The binder covers a patch of β-sheet on a bacterial DUF2283 domain-containing protein, along with the loops at its edges. The sheet offers a mix of hydrophobic and polar side chains, and the loops carry several charged ones. The binder is a 125-residue nanobody that reaches this surface with its three binding loops, CDR1, CDR2 and CDR3.

Target: MEIVYSVLQGIKNLLKFPRTQMWLDYDTEADVLYLHFEKEPHTTHSDMRDDGIILDYNEDRLVGITTLEASQR

Starting nanobody: QVQLVESGGGSVQAGGSLRLSCVASGDIFSIKTMGWFRQAPGKEREGVAALLTITGKTYYADSVKGRFTVSLDNAKNTVYLQMNSLKPEDTALYYCAAGLFYSRLLNNEDYVKYWGQGTQVTVSA

The predicted pose of the binder on its target:
């Protein structure tokens, strides 16, 4: 019951991504969340933002988003 | 399309030290985790030490904690395993490993995408 409610609270935000498949990997000790849009993403460069968000690109296509300190967002 | 090449294995007496190196080449920006596994004769391969490339957060097997240190030199794309206070039970073939996700590499070999060839470490009593 509680898990279903949490999913419903996030659904609209997830649907904003222009992709129909997404993978999430979360390391609880490091508090790092990795959202990727390909099962095995190929990254040619990354954009490291000041707020602890890292954007991975394959050329001009966004393939992954890393969130540091993910639980504190 | 990542190649991992290990070096630094050898023979040493108990109490001694060795440092293993693993150079990564190819599609290295895709690598999110790197680490070391080992396999003693007749035993299953086990995780030894690993790190997340973005934060440097390290993880160790209980059997090596306090004696082994894993580190990464980003400029050389090289991961190291410093092994101190070596014991005969550390004798094994040591493999460099790399993964594409921020997952606990040591928890499951299925998280490993790329393996090195292995380098032998032998610790005599």
């Amino acid at each position: 019951m509680e898990i279903v409610y949490s999913v419903l609270q996030g659904i609209k935000n997830l649907l904003k991504f222009p992709r129909t498949q997404m993978w999430l990997d979360y390391d609880t000790e490091a508090d790092v969340l990795y959202l990727h849009f390909e099962k095995e993403p190929h990254t040619t460069h990354s954009d490291m933002r000041d707020d602890g968000i890292i954007l991975d690109y394959n050329e001009d296509r966004l393939v992954g988003i890393t969130t540091l300190e993910a639980s504190q967002r | 399309q990542v190649q991992l090449v290990e070096s630094g294995g050898g023979s040493v007496q108990a109490g001694g030290s060795l440092r293993l190196s693993c150079v990564a080449s190819g599609d290295i920006f895709s690598i999110k985790t790197m680490g070391w596994f080992r396999q003693a004769p007749g035993k299953e391969r086990e995780g030894v030490a690993a790190l997340l490339t973005i934060t440097g957060k390290t993880y160790y097997a209980d059997s090596v904690k306090g004696r082994f240190t894993v580190s990464l030199d980003n400029a050389k794309n090289t991961v190291y395993l410093q092994m101190n206070s070596l014991k005969p039970e550390d004798t094994a073939l040591y493999y460099c490993a790399a993964g594409l996700f921020y997952s606990r590499l040591l928890n499951n070999e299925d998280y490993v995408k790329y393996w090195g060839q292995g380098t032998q470490v032998t610790v005599s009593a």

Residues are numbered sequentially along each chain, not by an antibody scheme. All structures and binding outcomes here are computed predictions, and none has been measured. Each step makes one swap in the running best, which at first is the starting nanobody.

## Step 1: K113E

The binder's K113, in CDR3, forms a salt bridge with the target's E40, and K113E reverses its charge. The variant is a much poorer predicted binder, with no reliable placement on the target. The likely cause is that an attraction has become a repulsion between neighboring acids. K113 stays.

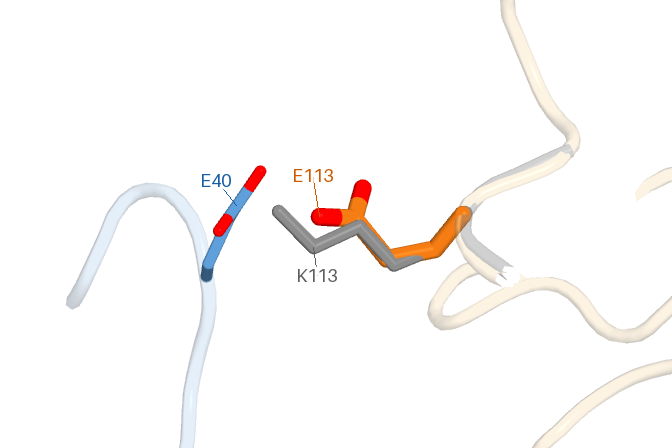
K113E overlaid on the earlier pose near target E40, with the old side chain in gray, the new one in orange and target residues in blue. In every panel, a dashed line is a polar contact in that particular model; the text follows the consensus of the predictions, so the two can differ.

## Step 2: Y59G

In CDR2, Y59 hydrogen-bonds to the target's D27 and rests against its E29. Y59G removes the side chain altogether. Computed binding goes down, and the position of the nanobody becomes uncertain. Glycine can supply neither the bond nor the packing, which probably accounts for the loss, so the tyrosine is kept.

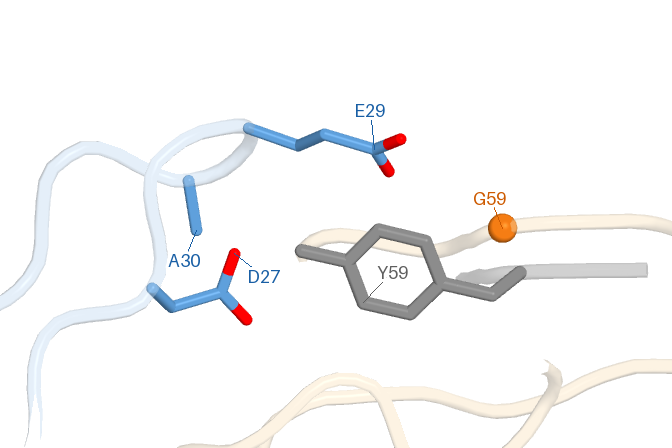
Y59G beside target D27, E29 and A30.

## Step 3: F29L

F29L trades an aromatic ring in CDR1, which lies against the target's T43, for a smaller, branched side chain. This design comes out ahead in the prediction and becomes the running best. L29 still touches T43 and also reaches the target's H45, while the binder's R104 now packs against the target's E29. Leucine may simply fit this edge of the sheet more closely than a flat ring does.

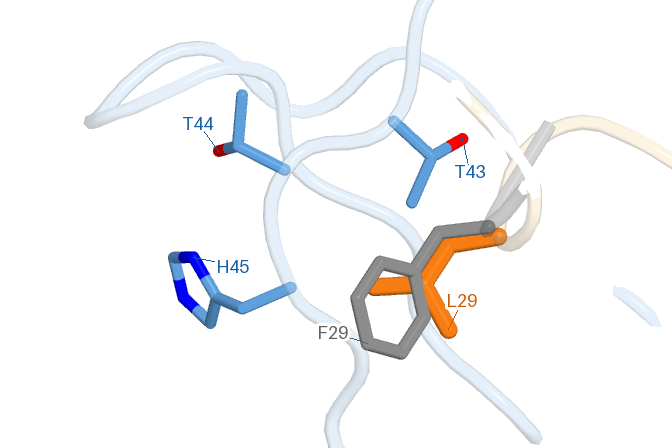
F29L with target T43, T44 and H45.

## Step 4: S30L

Next door in CDR1, S30 hydrogen-bonds to the backbone of the target's T43. S30L puts a larger, nonpolar group there. The swap is expected to hurt badly and is dropped. No dependable model of the complex emerges, but leucine has no hydroxyl to make that bond, and it may be too bulky to sit so near the target's main chain.

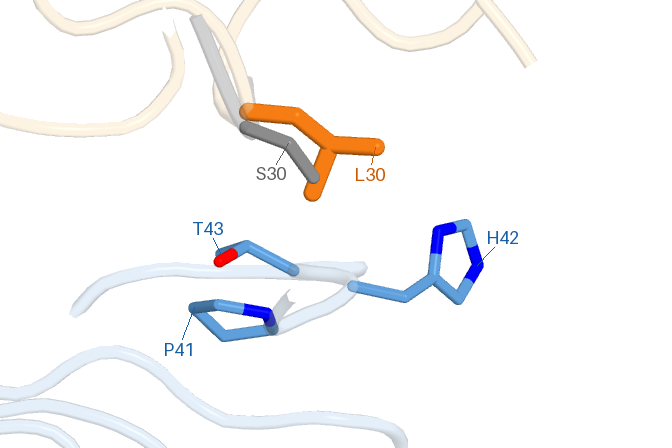
S30L overlaid on the earlier pose, near target P41, H42 and T43.

## Step 5: Y102D

The ring of Y102, in CDR3, lies on the target's V32, Y34 and T66. Y102D replaces it with a short acid. Computed binding falls sharply, and the model cannot settle on a bound arrangement. This part of the sheet is largely nonpolar, so aspartate would probably cover less of it while burying a charge with no partner. Y102 remains.

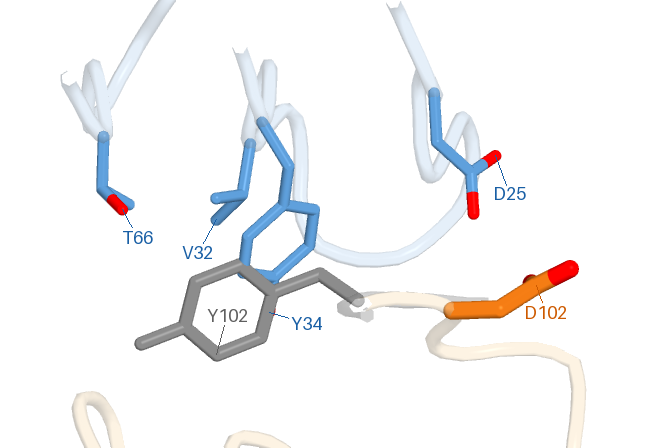
Y102D with target D25, V32, Y34 and T66.

## Step 6: F101I

In the running best, the CDR3 residue F101 contacts the target's D25 and H36. F101I keeps the position hydrophobic but makes it more compact. The result is a better predicted binder, and it is carried forward. I101 holds on to H36, leaves D25, and meets the target's Y34 and P41. Those rings are plausibly better company for a hydrocarbon side chain than a charged aspartate is.

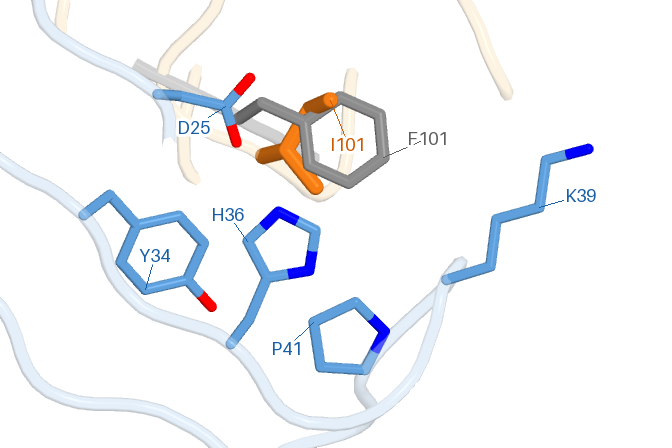
F101I among target D25, Y34, H36, K39 and P41.

## Step 7: L52I

L52, in CDR2, packs against the target's D27. L52I keeps the same atoms and moves the branch closer to the backbone. The variant comes out far behind in the prediction, so leucine stays.

I52 only grazes the target's D27. Elsewhere, the binder's I54 loses touch with the target's L68, and the binder's K57 loses a salt bridge to the target's E29. The different branching may shift CDR2 enough to disturb these neighbors.

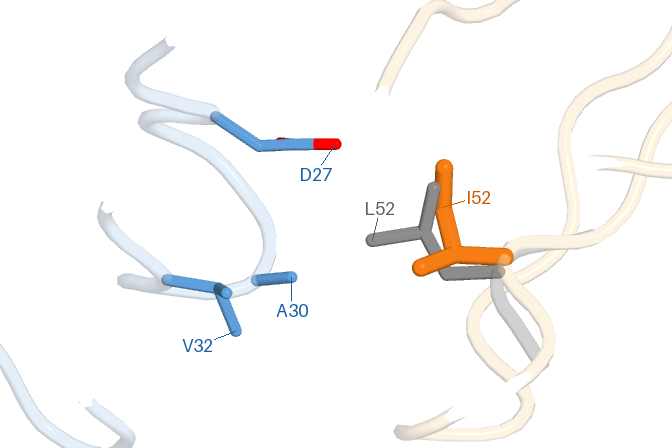
L52I near target D27, A30 and V32.

## Step 8: D27E

The binder has a D27 of its own, in CDR1, which hydrogen-bonds to the target's H42. D27E lengthens it by one carbon and keeps the charge. This is predicted to improve binding, and the variant takes over as the running best.

E27 preserves the bond to H42. The binder's L29 regains contact with the target's H45, which had lapsed since step 3, and its L100 now leans on H42. The extra reach may let the bond form while the surrounding loops settle closer.

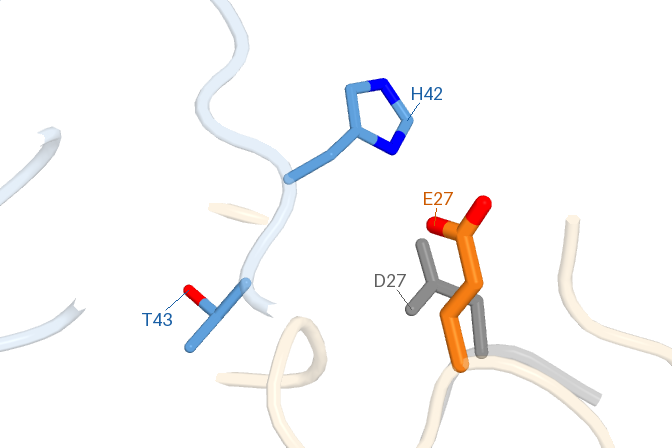
The binder's D27E swap with target H42 and T43.

## Step 9: S103N

In the running best, S103 of CDR3 hydrogen-bonds to the target's D25. S103N substitutes a longer polar side chain. The design is a poorer predicted binder and is set aside. N103 makes no consistent contact with the target. Asparagine can donate hydrogen bonds, but the spacing here seems to suit the shorter serine.

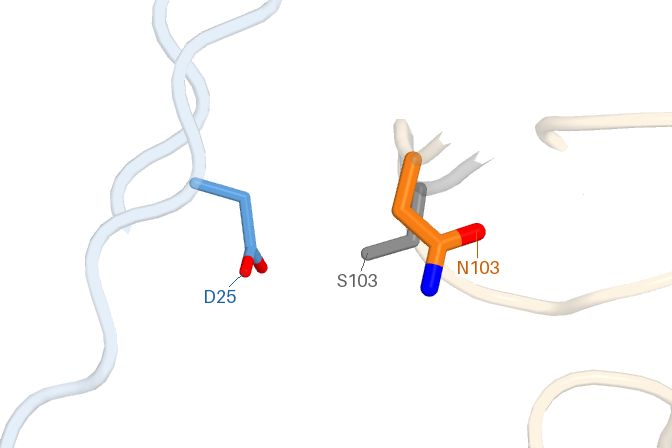
S103N next to target D25.

## Step 10: R104D

R104, also in CDR3, forms salt bridges with the target's D27 and E29 and lies along the latter. R104D turns this long base into a short acid. The swap is predicted to impair binding, and the arginine is retained.

D104 finds no lasting partner on the target. The binder's I54 also comes off the target's V32, and S103 loses its bond to the target's D25. A negative charge facing this acidic stretch probably pushes the loop away.

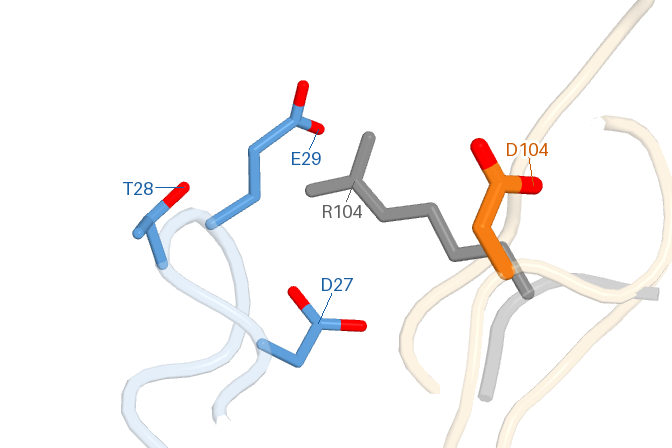
R104D with target D27, T28 and E29.

## Step 11: T55S

T55 sits in CDR2, only brushing the target's A30, V32 and L68. T55S removes its methyl group. Computed binding drops steeply, so threonine stays. S55 keeps just a faint contact with A30, and the bond between the binder's S103 and the target's D25 disappears. Such light contacts do not explain so large an effect, though threonine may help hold the loop in shape.

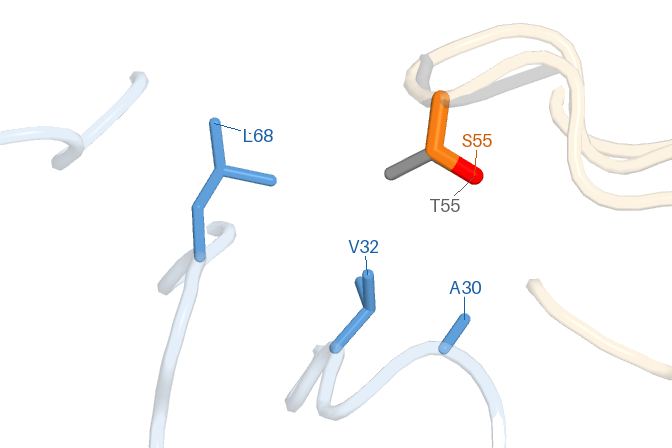
T55S near target A30, V32 and L68.

## Step 12: T55P

T55P replaces the same threonine, at the fringe of the target's A30, V32 and L68, with a rigid ring. The variant is a far poorer predicted binder, with no trustworthy docked structure, and is discarded. Proline restricts the backbone and lacks an amide hydrogen. Together with the serine result, this suggests that the local geometry depends on threonine's particular shape.

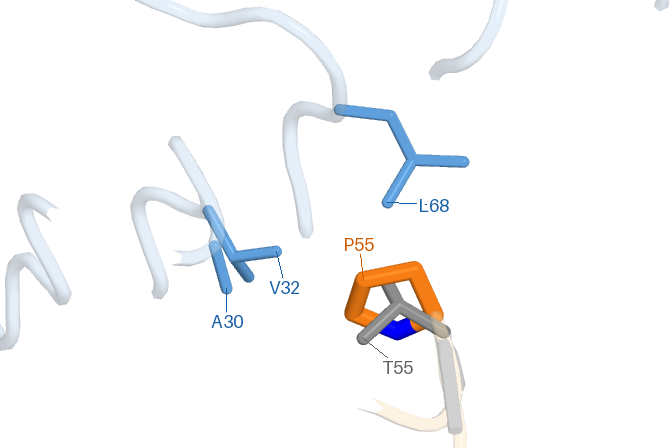
T55P overlaid on the earlier pose, near target A30, V32 and L68.

## Step 13: I101D

I101 nestles among the target's Y34, H36 and P41, and I101D gives it a negative charge at a similar size. The prediction puts this design well behind, by a large margin, and leaves its binding mode unresolved. Both phenylalanine and isoleucine offer a nonpolar surface here. Aspartate does not, and it may also be repelled by the target's nearby D25. Isoleucine is kept.

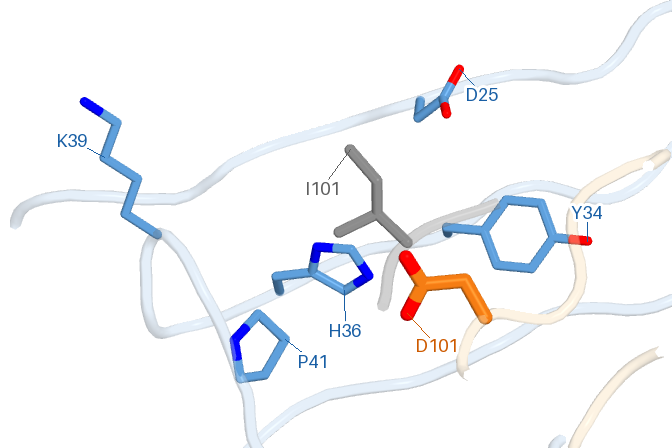
I101D among target D25, Y34, H36, K39 and P41.

## Step 14: S103H

S103H puts an imidazole ring in place of the CDR3 hydroxyl that bonds to the target's D25. Computed binding goes down a long way, and no convincing complex is found. Histidine is bulkier than asparagine and fares worse, which fits the idea of a tight space suited to a small donor. S103 stays.

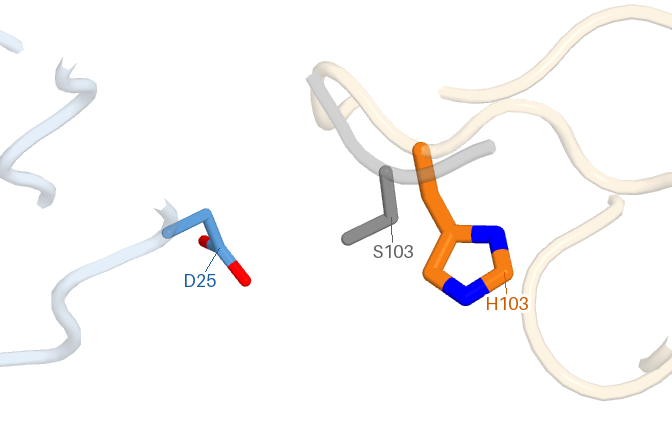
S103H overlaid on the earlier pose, next to target D25.

## Step 15: Y59F

Y59F keeps the CDR2 ring that rests on the target's E29 and removes only the hydroxyl that bonds to the target's D27. The swap is expected to hurt binding and is not adopted. F59 makes only glancing contact with these acids, and the binder's S103 loses its bond to the target's D25. Since glycine also came out behind, the hydroxyl missing from both variants looks important, perhaps for holding the ring in place.

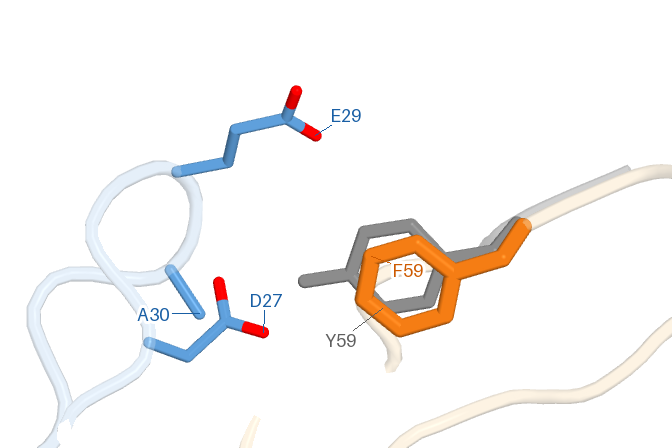
Y59F beside target D27, E29 and A30.

## Step 16: L100R

L100, in CDR3, packs against the target's E40 and H42. L100R introduces a long, positively charged side chain. This is predicted to impair binding severely, and the nanobody can no longer be placed with confidence, so leucine stays. Arginine could in principle pair with E40, but the binder's K113 already does. Crowding, charge repulsion and lost nonpolar packing are all possible causes.

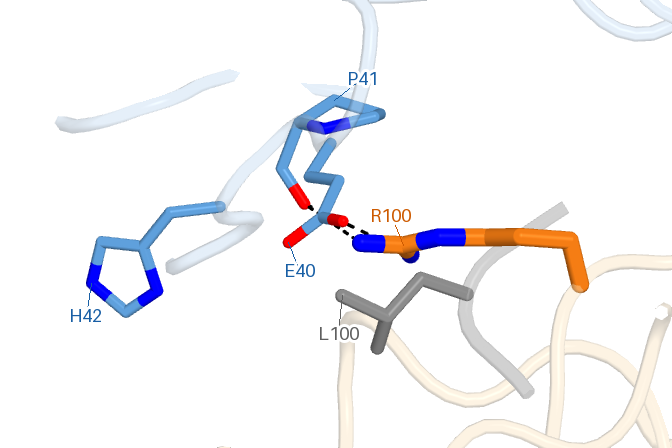
L100R overlaid on the earlier pose, near target E40, P41 and H42.

## What the predictions favor

The best design overall is the one from step 8, carrying F29L, F101I and D27E. It is a much better predicted binder than the starting nanobody, although confidence in its modelled interface is only moderate.

Final nanobody: QVQLVESGGGSVQAGGSLRLSCVASGEILSIKTMGWFRQAPGKEREGVAALLTITGKTYYADSVKGRFTVSLDNAKNTVYLQMNSLKPEDTALYYCAAGLIYSRLLNNEDYVKYWGQGTQVTVSA

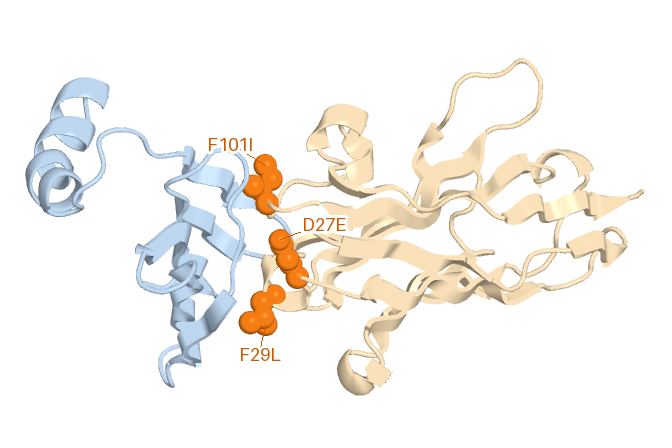
The final complex, with the target in pale blue, the binder in pale orange and the side chains that differ from the start as orange spheres.

On the sheet, the predictions favor hydrophobic cover: the binder's Y102 over the target's V32, Y34 and T66, and a compact isoleucine at binder position 101 against Y34, H36 and P41. Along the target's E40 to H45 stretch, they favor leucines at binder positions 29 and 100, glutamate at 27 to reach H42, and serine at 30 to bond to the T43 backbone.

The target's acids call for positive charges and well-placed hydroxyls. The binder's R104 pairs with the target's D27 and E29, and K113 with E40, while Y59 bonds to D27 and S103 to D25. The binder's K32 and K57 also form salt bridges, and its I54 packs on the sheet, but these were never swapped.

The changes to avoid are acids at binder positions 101, 102, 104 and 113, bulk at 30 and 103, arginine at 100, and loss of the hydroxyl at 59. In CDR2, the predictions favor leaving L52 and T55 alone, since even their closest chemical relatives bring large losses in computed binding.